Editing a minibinder against a GatB/YqeY domain protein

An isoleucine flanked by glutamates sits near the end of a helix in the target, a GatB/YqeY domain-containing protein from Chloroflexota. A 92-residue minibinder meets this region with its first and third helices. All structures and binding changes here come from a model's predictions, not from measurements.

Target sequence: MSLKDRLTEDLKQAMRQGDERRKSTIRLVRAAITNAEIERGEELGDDKVLAIIAKQAKQRRESVAAFARAGRQDLVDQEEEELKILLSYLPAQMSRDEIEVVARQVIVEVGATSLAQMGEVMRRLMSQLKGKADGSLVNQVVREILTGEPKTS

Starting binder: MERRREEDEDEDEIDEAFEREILREDKRFVLELVRRLAPGVNSPELEKAVKRLLESTDEDEFESAKRPILRAIGFFKRERRERRRRRERRRR

Modelled complex:
């Protein structure tokens, strides 16, 4: 069963249950897939569908952070609910500590000693973590390691 | 005809109604995107593919009819970018 098929089946279930948040979230994903297929002129396989879902999850994480800074817990809760739905289609997400372990290994492998090697570290690290970690969190962790700054979150 | 006790049959009818609603939404969305991304395209192949998309009655037929649409749009977008680049190179 493809991810597109799973999204369709899950939409039917959300419709049956009257789960408006899940319906809306799945519809946005399906619309993004169709838009990308039309813009590219080709069907998307599961890998590209996963990338679209991961991008929408990233957008929700960014919104959570922004609404939290604004003191809008009501909007944080809404974005976290949508994020949970999107994450259910993605591989299990790594914690900050798990990301740090892998990041230190990649930094050693690259021989990185400063932010000058940040691009190469990030490229290899994101390739290994594909879909399992938020790129903003990975970036923060790598930056902290390379600069020696203490954890801030 | 005293059959009416299978609640699973009623759920199948509800699922089929949802499937038809989803199919209708998908058709409308594809048509909206085609009109936005390929305005004024005069292609018998695209028109034929759009007609088949609209006439589809299940997801398999819909996906089959969508493939030629995707190919036609990809071709027209590529051709449009090439014309734009040629026009920009010819500005004097």
């Amino acid at each position: 069963m493809s991810l597109k098929d799973r999204l369709t089946e899950d939409l039917k279930q959300a419709m049956r249950q009257g789960d408006e948040r899940r319906k809306s979230t799945i519809r946005l994903v399906r619309a993004a897939i169709t838009n990308a297929e039309i813009e590219r002129g080709e069907e998307l396989g599961d890998d590209k569908v996963l990338a679209i879902i991961a991008k929408q999850a990233k957008q929700r994480r960014e919104s959570v952070a922004a609404f939290a800074r604004a003191g809008r817990q009501d909007l944080v809760d809404q974005e976290e609910e949508e994020l949970k739905i999107l994450l259910s289609y993605l591989p299990a997400q790594m914690s900050r500590d798990e990301i740090e372990v892998v990041a230190r290994q990649v930094i050693v492998e690259v021989g990185a000693t400063s932010l000058a090697q940040m691009g190469e570290v990030m490229r290899r690290l994101m390739s290994q973590l594909k879909g399992k970690a938020d790129g903003s969190l990975v970036n923060q962790v790598v930056r902290e390691i390379l600069t020696g700054e203490p954890k801030t979150s | 005809m005293e059959r009416r006790r299978e609640e699973d049959e009623d759920e199948d009818e509800i699922d089929e109604a949802f499937e038809r609603e989803i199919l209708r939404e998908d058709k409308r969305f594809v048509l909206e995107l085609v009109r936005r991304l390929a305005p004024g395209v005069n292609s018998p192949e695209l028109e034929k593919a759009v007609k088949r998309l609209l006439e589809s009655t299940d997801e398999d037929e819909f996906e089959s009819a969508k493939r030629p649409i995707l190919r036609a749009i990809g071709f027209f977008k590529r051709e449009r970018r090439e014309r734009r680049r040629r026009r920009e190179r010819r500005r004097r």

Each variant edits the working design, the best binder so far, and is compared with it.

1. Problem: Classify the predicted effect on binding of phenylalanine in place of Leu37, in helix 1. Solution: Increased. Both side chains rest against target Ile38 and Glu39, but the ring probably covers them more fully. Binder Arg36 loses its hydrogen bond to target Asn35, while binder Glu59 escapes a like-charge encounter with target Asp5. Phe37 is kept.

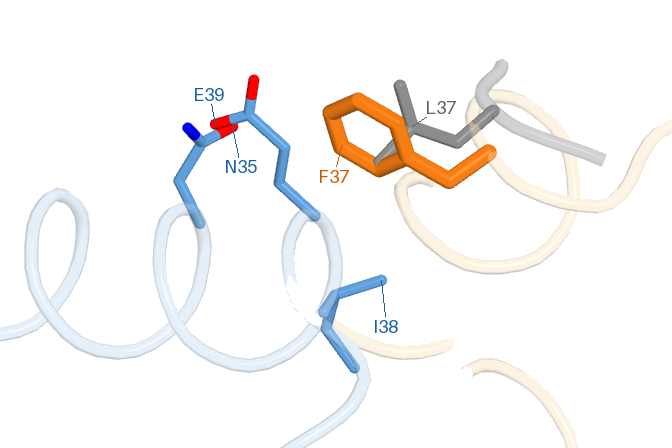
Phenylalanine (orange) in place of Leu37 (gray), with target Asn35, Ile38 and Glu39 (blue). In every panel, a dashed line is a polar contact in that particular model; the discussion ignores those that don't recur across predictions.

2. Problem: With tryptophan in place of Ile22, in helix 1, is predicted binding worse? Solution: Yes, far worse. Isoleucine nestles against target Leu11, Lys12 and Met15, where tryptophan may be too bulky. The model cannot place this variant reliably, and Ile22 stays.

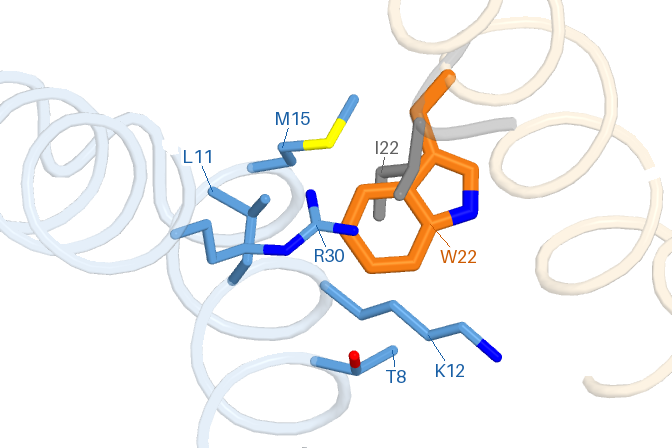
Tryptophan in place of Ile22, near target Leu11, Lys12 and Met15.

3. Problem: Keep, cut or indifferent: asparagine in place of Asp26, in helix 1? Solution: Cut; predicted binding worsens sharply. Aspartate forms a salt bridge with target Arg30, and the variant has no dependable bound structure. Asparagine is similar in size but neutral, suggesting that the charge matters.

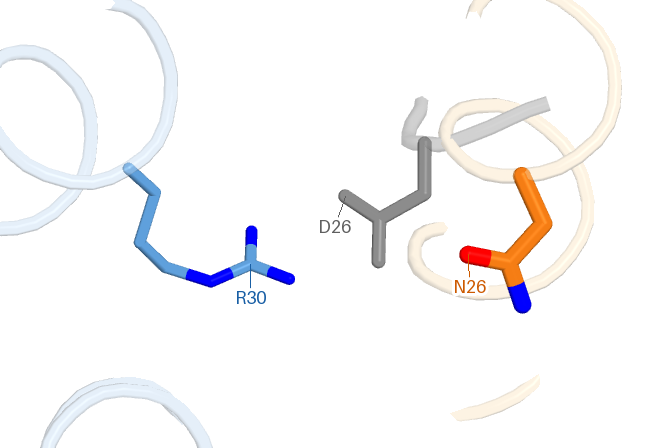
Asparagine in place of Asp26, near target Arg30.

4. Problem: Which way does predicted binding move with serine in place of Ile22, arginine in place of Lys66 and phenylalanine in place of Ile73? Solution: Steeply downward. The original residues touch the target's Met15 patch, Glu37, and Ile38 and Gly41, respectively. Small, polar serine could leave the patch uncovered, but the variant's placement is uncertain and no edit can be singled out. All are dropped.

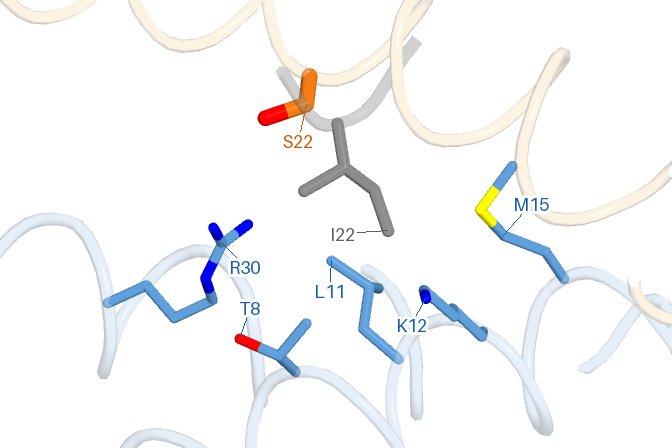
Serine in place of Ile22, near target Leu11, Lys12 and Met15.

5. Problem: Categorise the expected effect on affinity of phenylalanine in place of Glu59, in helix 3. Solution: Affinity-enhancing. Glutamate only grazes target Thr8 and Arg30, whereas the ring settles on Thr8, whose methyl group plausibly suits a nonpolar partner. The gain comes although binder Ile22 leaves target Lys12 and binder Glu19 nears the like charge of target Glu9. Phe59 is kept.

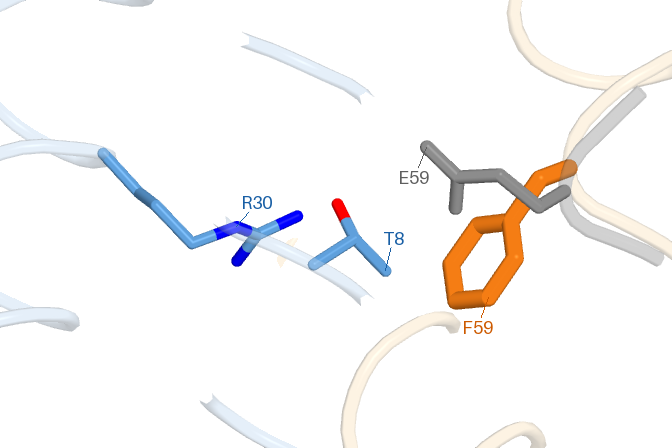
Phenylalanine in place of Glu59, near target Thr8 and Arg30.

6. Problem: Classify the predicted effect on binding of proline in place of Glu6, early in helix 1. Solution: Essentially unchanged. Neither residue makes lasting contact with the target, which may be why a helix breaker is tolerated. Glu6 stays.

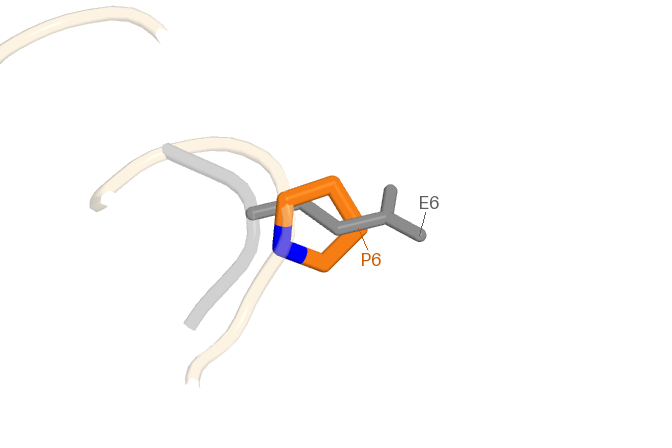
Proline in place of Glu6, with no target residue close enough to draw.

7. Problem: With tyrosine in place of Lys66, in helix 3, is predicted binding worse? Solution: Yes, much worse. Lysine pairs with target Glu37, though it also lies near the like charge of target Lys4. Tyrosine removes both interactions, but without a trustworthy model of the complex, the cause remains open. Lys66 stays.

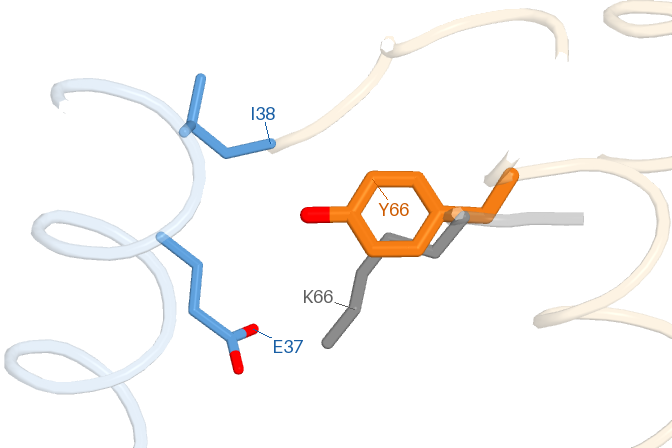
Tyrosine in place of Lys66, overlaid on the earlier design's pose, near target Glu37 and Ile38.

8. Problem: Keep, cut or indifferent: methionine in place of Glu9, alanine in place of Glu19 and tyrosine in place of Lys66? Solution: Cut; predicted binding falls heavily. Binder Glu9 has no regular target partner, while Glu19 forms a salt bridge with target Lys12. No reliable arrangement emerges. Tyr66 alone already gives such a loss, so little is learned about its companions.

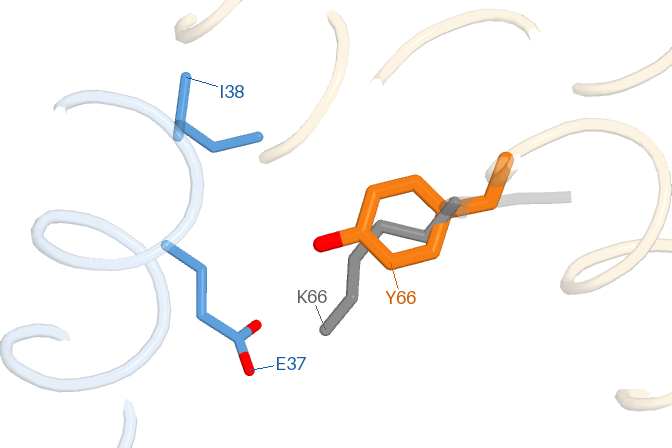
Tyrosine in place of Lys66, overlaid on the earlier design's pose, beside target Glu37 and Ile38.

9. Problem: Which way does predicted binding move with leucine in place of Phe18, in helix 1? Solution: Neither way. Leucine retains the ring's contacts with target Met15 and Arg16 and adds Lys12, which binder Ile22 also regains. Binder Glu21 loses its salt bridge to target Arg27, perhaps offsetting this. Phe18 stays.

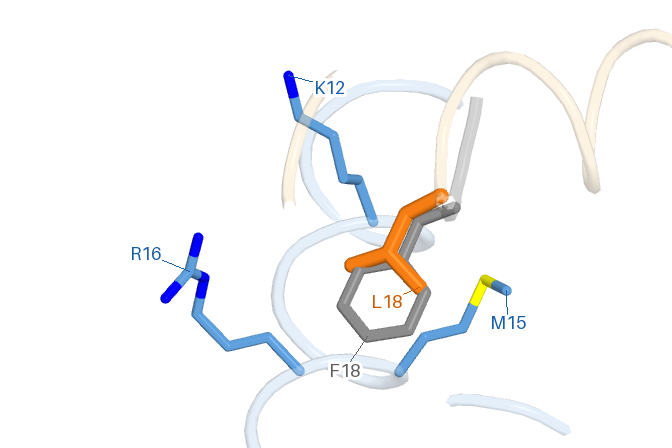
Leucine in place of Phe18, near target Lys12, Met15 and Arg16.

10. Problem: Categorise the expected effect on affinity of leucine in place of Phe18, valine in place of Phe29 and tyrosine in place of Lys66. Solution: Affinity-enhancing. Leu18 again adds target Lys12. Val29, in helix 1, holds target Thr34 but gives up Ala31. Tyr66 hydrogen-bonds to target Glu37 and lies against it and Ile38, which gains binder Val30 and loses binder Ile73 as neighbours. Alone, Leu18 is neutral and Tyr66 harmful, so context matters. The smaller Val29 may let the helices settle differently, but it is never tested alone. All three are kept.

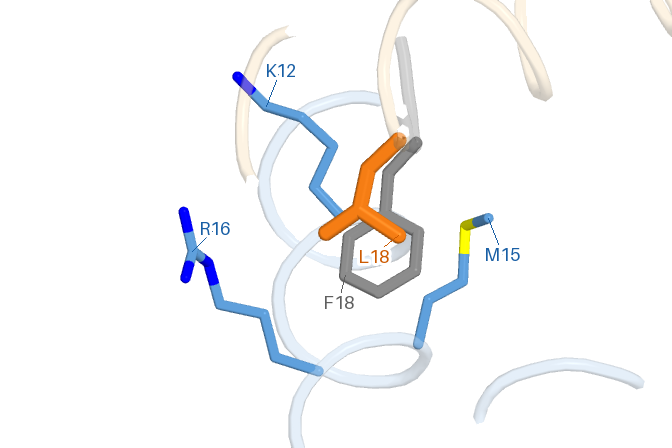
Leucine in place of Phe18, beside target Lys12, Met15 and Arg16.

11. Problem: Classify the predicted effect on binding of leucine in place of both Ile14 and Val34, with histidine in place of Ala38. Solution: About unchanged. The helix 1 leucines firm up glancing contacts with target Arg16 and Ile38, respectively. His38, in a loop, newly touches Ile38 and hydrogen-bonds to its backbone. Binder Ile73 returns to Ile38, but Val30 and Phe37 leave it, so contacts seem merely traded. None is kept.

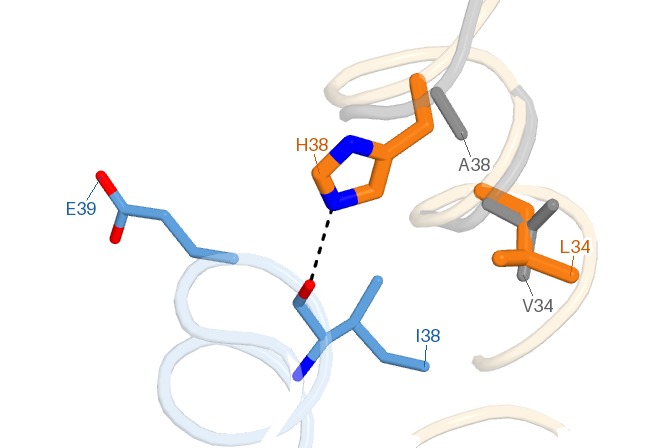
Histidine in place of Ala38 and leucine in place of Val34, near target Ile38 and Glu39.

12. Problem: With alanine in place of Glu19, leucine in place of Val34 and valine in place of Ile73, is predicted binding worse? Solution: No, it is roughly equivalent. Ala19 sheds both the salt bridge to target Lys12 and the repulsion from target Glu9, which may cancel. Position 34 still only brushes target Ile38, and position 73 still touches target Gly41. The working design stands.

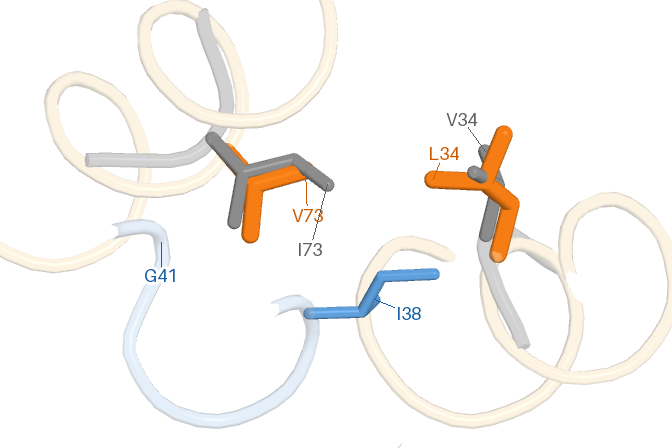
Valine in place of Ile73 and leucine in place of Val34, near target Ile38 and Gly41.

13. Problem: Keep, cut or indifferent: tyrosine in place of Asp26? Solution: Cut; predicted binding worsens greatly. Tyrosine lies against target Arg30 and hydrogen-bonds to it, but the salt bridge is gone, and binder Leu18 loses target Arg16. As with asparagine, a neutral side chain seems a poor substitute for the charge.

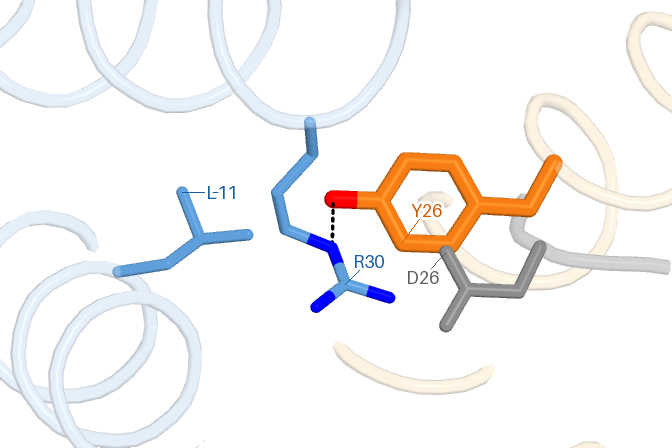
Tyrosine in place of Asp26, near target Leu11 and Arg30.

14. Problem: Which way does predicted binding move with asparagine in place of Lys77, in helix 3? Solution: It stays about level. Asparagine gives up lysine's packing against target Glu39 but preserves the hydrogen bond to its backbone, which needs no charge. Lys77 stays.

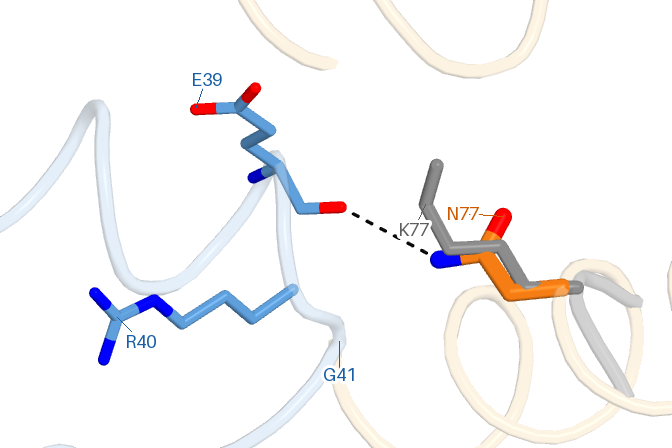
Asparagine in place of Lys77, near target Glu39, Arg40 and Gly41.

15. Problem: Categorise the expected effect on affinity of valine in place of Ile73, in helix 3. Solution: Affinity-neutral. Contact with target Gly41 gives way to a faint touch on target Ile38, suggesting that this position contributes little. Ile73 stays.

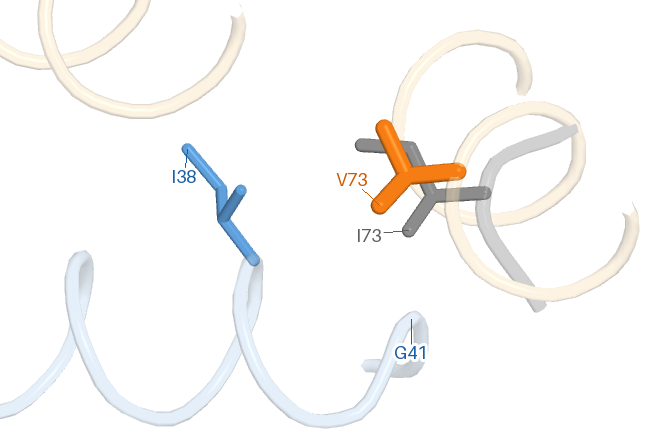
Valine in place of Ile73, near target Ile38 and Gly41.

16. Problem: Classify the predicted effect on binding of proline in place of Glu25, leucine in place of Ile73 and phenylalanine in place of Lys77. Solution: Decreased. Pro25 forfeits a salt bridge to target Arg27 and may distort helix 1. Leu73 shifts from target Gly41 to Ile38. Phe77 rests on target Arg40 and Gly41 but cannot make the hydrogen bond to Glu39. The blame cannot be divided, and all are dropped.

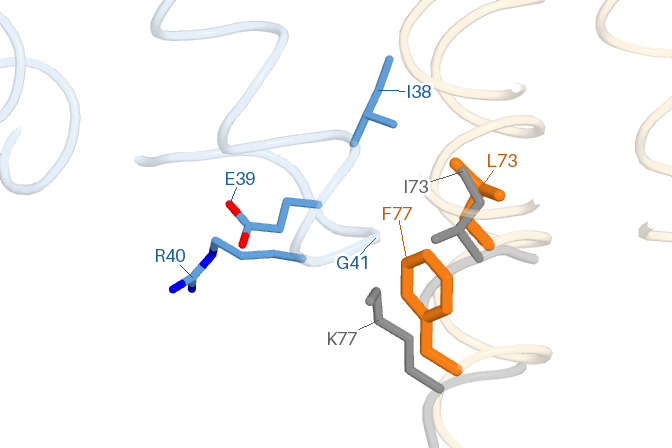
Phenylalanine in place of Lys77 and leucine in place of Ile73, near target Ile38, Glu39, Arg40 and Gly41.

17. Problem: With glutamate in place of Phe75, tyrosine in place of Phe76 and asparagine in place of Lys77, is predicted binding worse? Solution: No, it is much the same. Positions 75 and 76, in helix 3, have no consistent target contact before or after, and Asn77 again bonds to the backbone of target Glu39. None is kept.

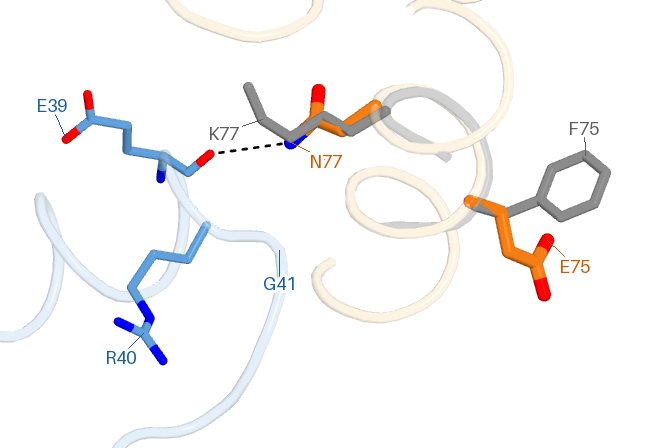
Asparagine in place of Lys77 and glutamate in place of Phe75, with target Glu39, Arg40 and Gly41.

The best design is variant 10, carrying Leu18, Val29, Phe37, Phe59 and Tyr66. It is predicted to bind far better than the starting binder, and its interface is modelled with confidence.

Final binder: MERRREEDEDEDEIDEALEREILREDKRVVLELVRRFAPGVNSPELEKAVKRLLESTDFDEFESAYRPILRAIGFFKRERRERRRRRERRRR

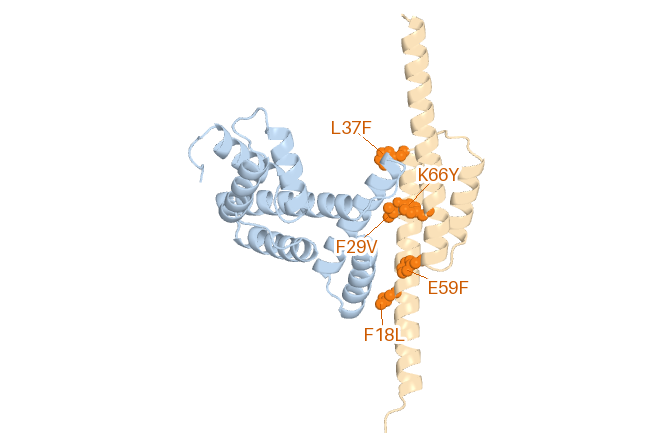
The final complex, with the target pale blue, the binder pale orange and side chains that differ from the start as orange spheres.

The predictions favor nonpolar cover for two target patches. Around target Met15, binder position 22 suits isoleucine, while 18 accepts leucine or phenylalanine. Around target Ile38, the cover comes from binder Val30, Leu33, Phe37, Tyr66 and Leu70. Phenylalanine is favored at 37, and also at 59 against target Thr8. Tyrosine at 66 is favored only alongside Leu18 and Val29.

Among polar contacts, the clearest predicted preference is for aspartate at 26, facing target Arg30. Binder Asp15, Glu25 and Arg67 supply further salt bridges, though none is tested alone, and position 77 accepts lysine or asparagine as a hydrogen-bond donor. The predictions argue against a neutral residue at 26, tryptophan at 22, Tyr66 on its own, and the combination of Pro25, Leu73 and Phe77.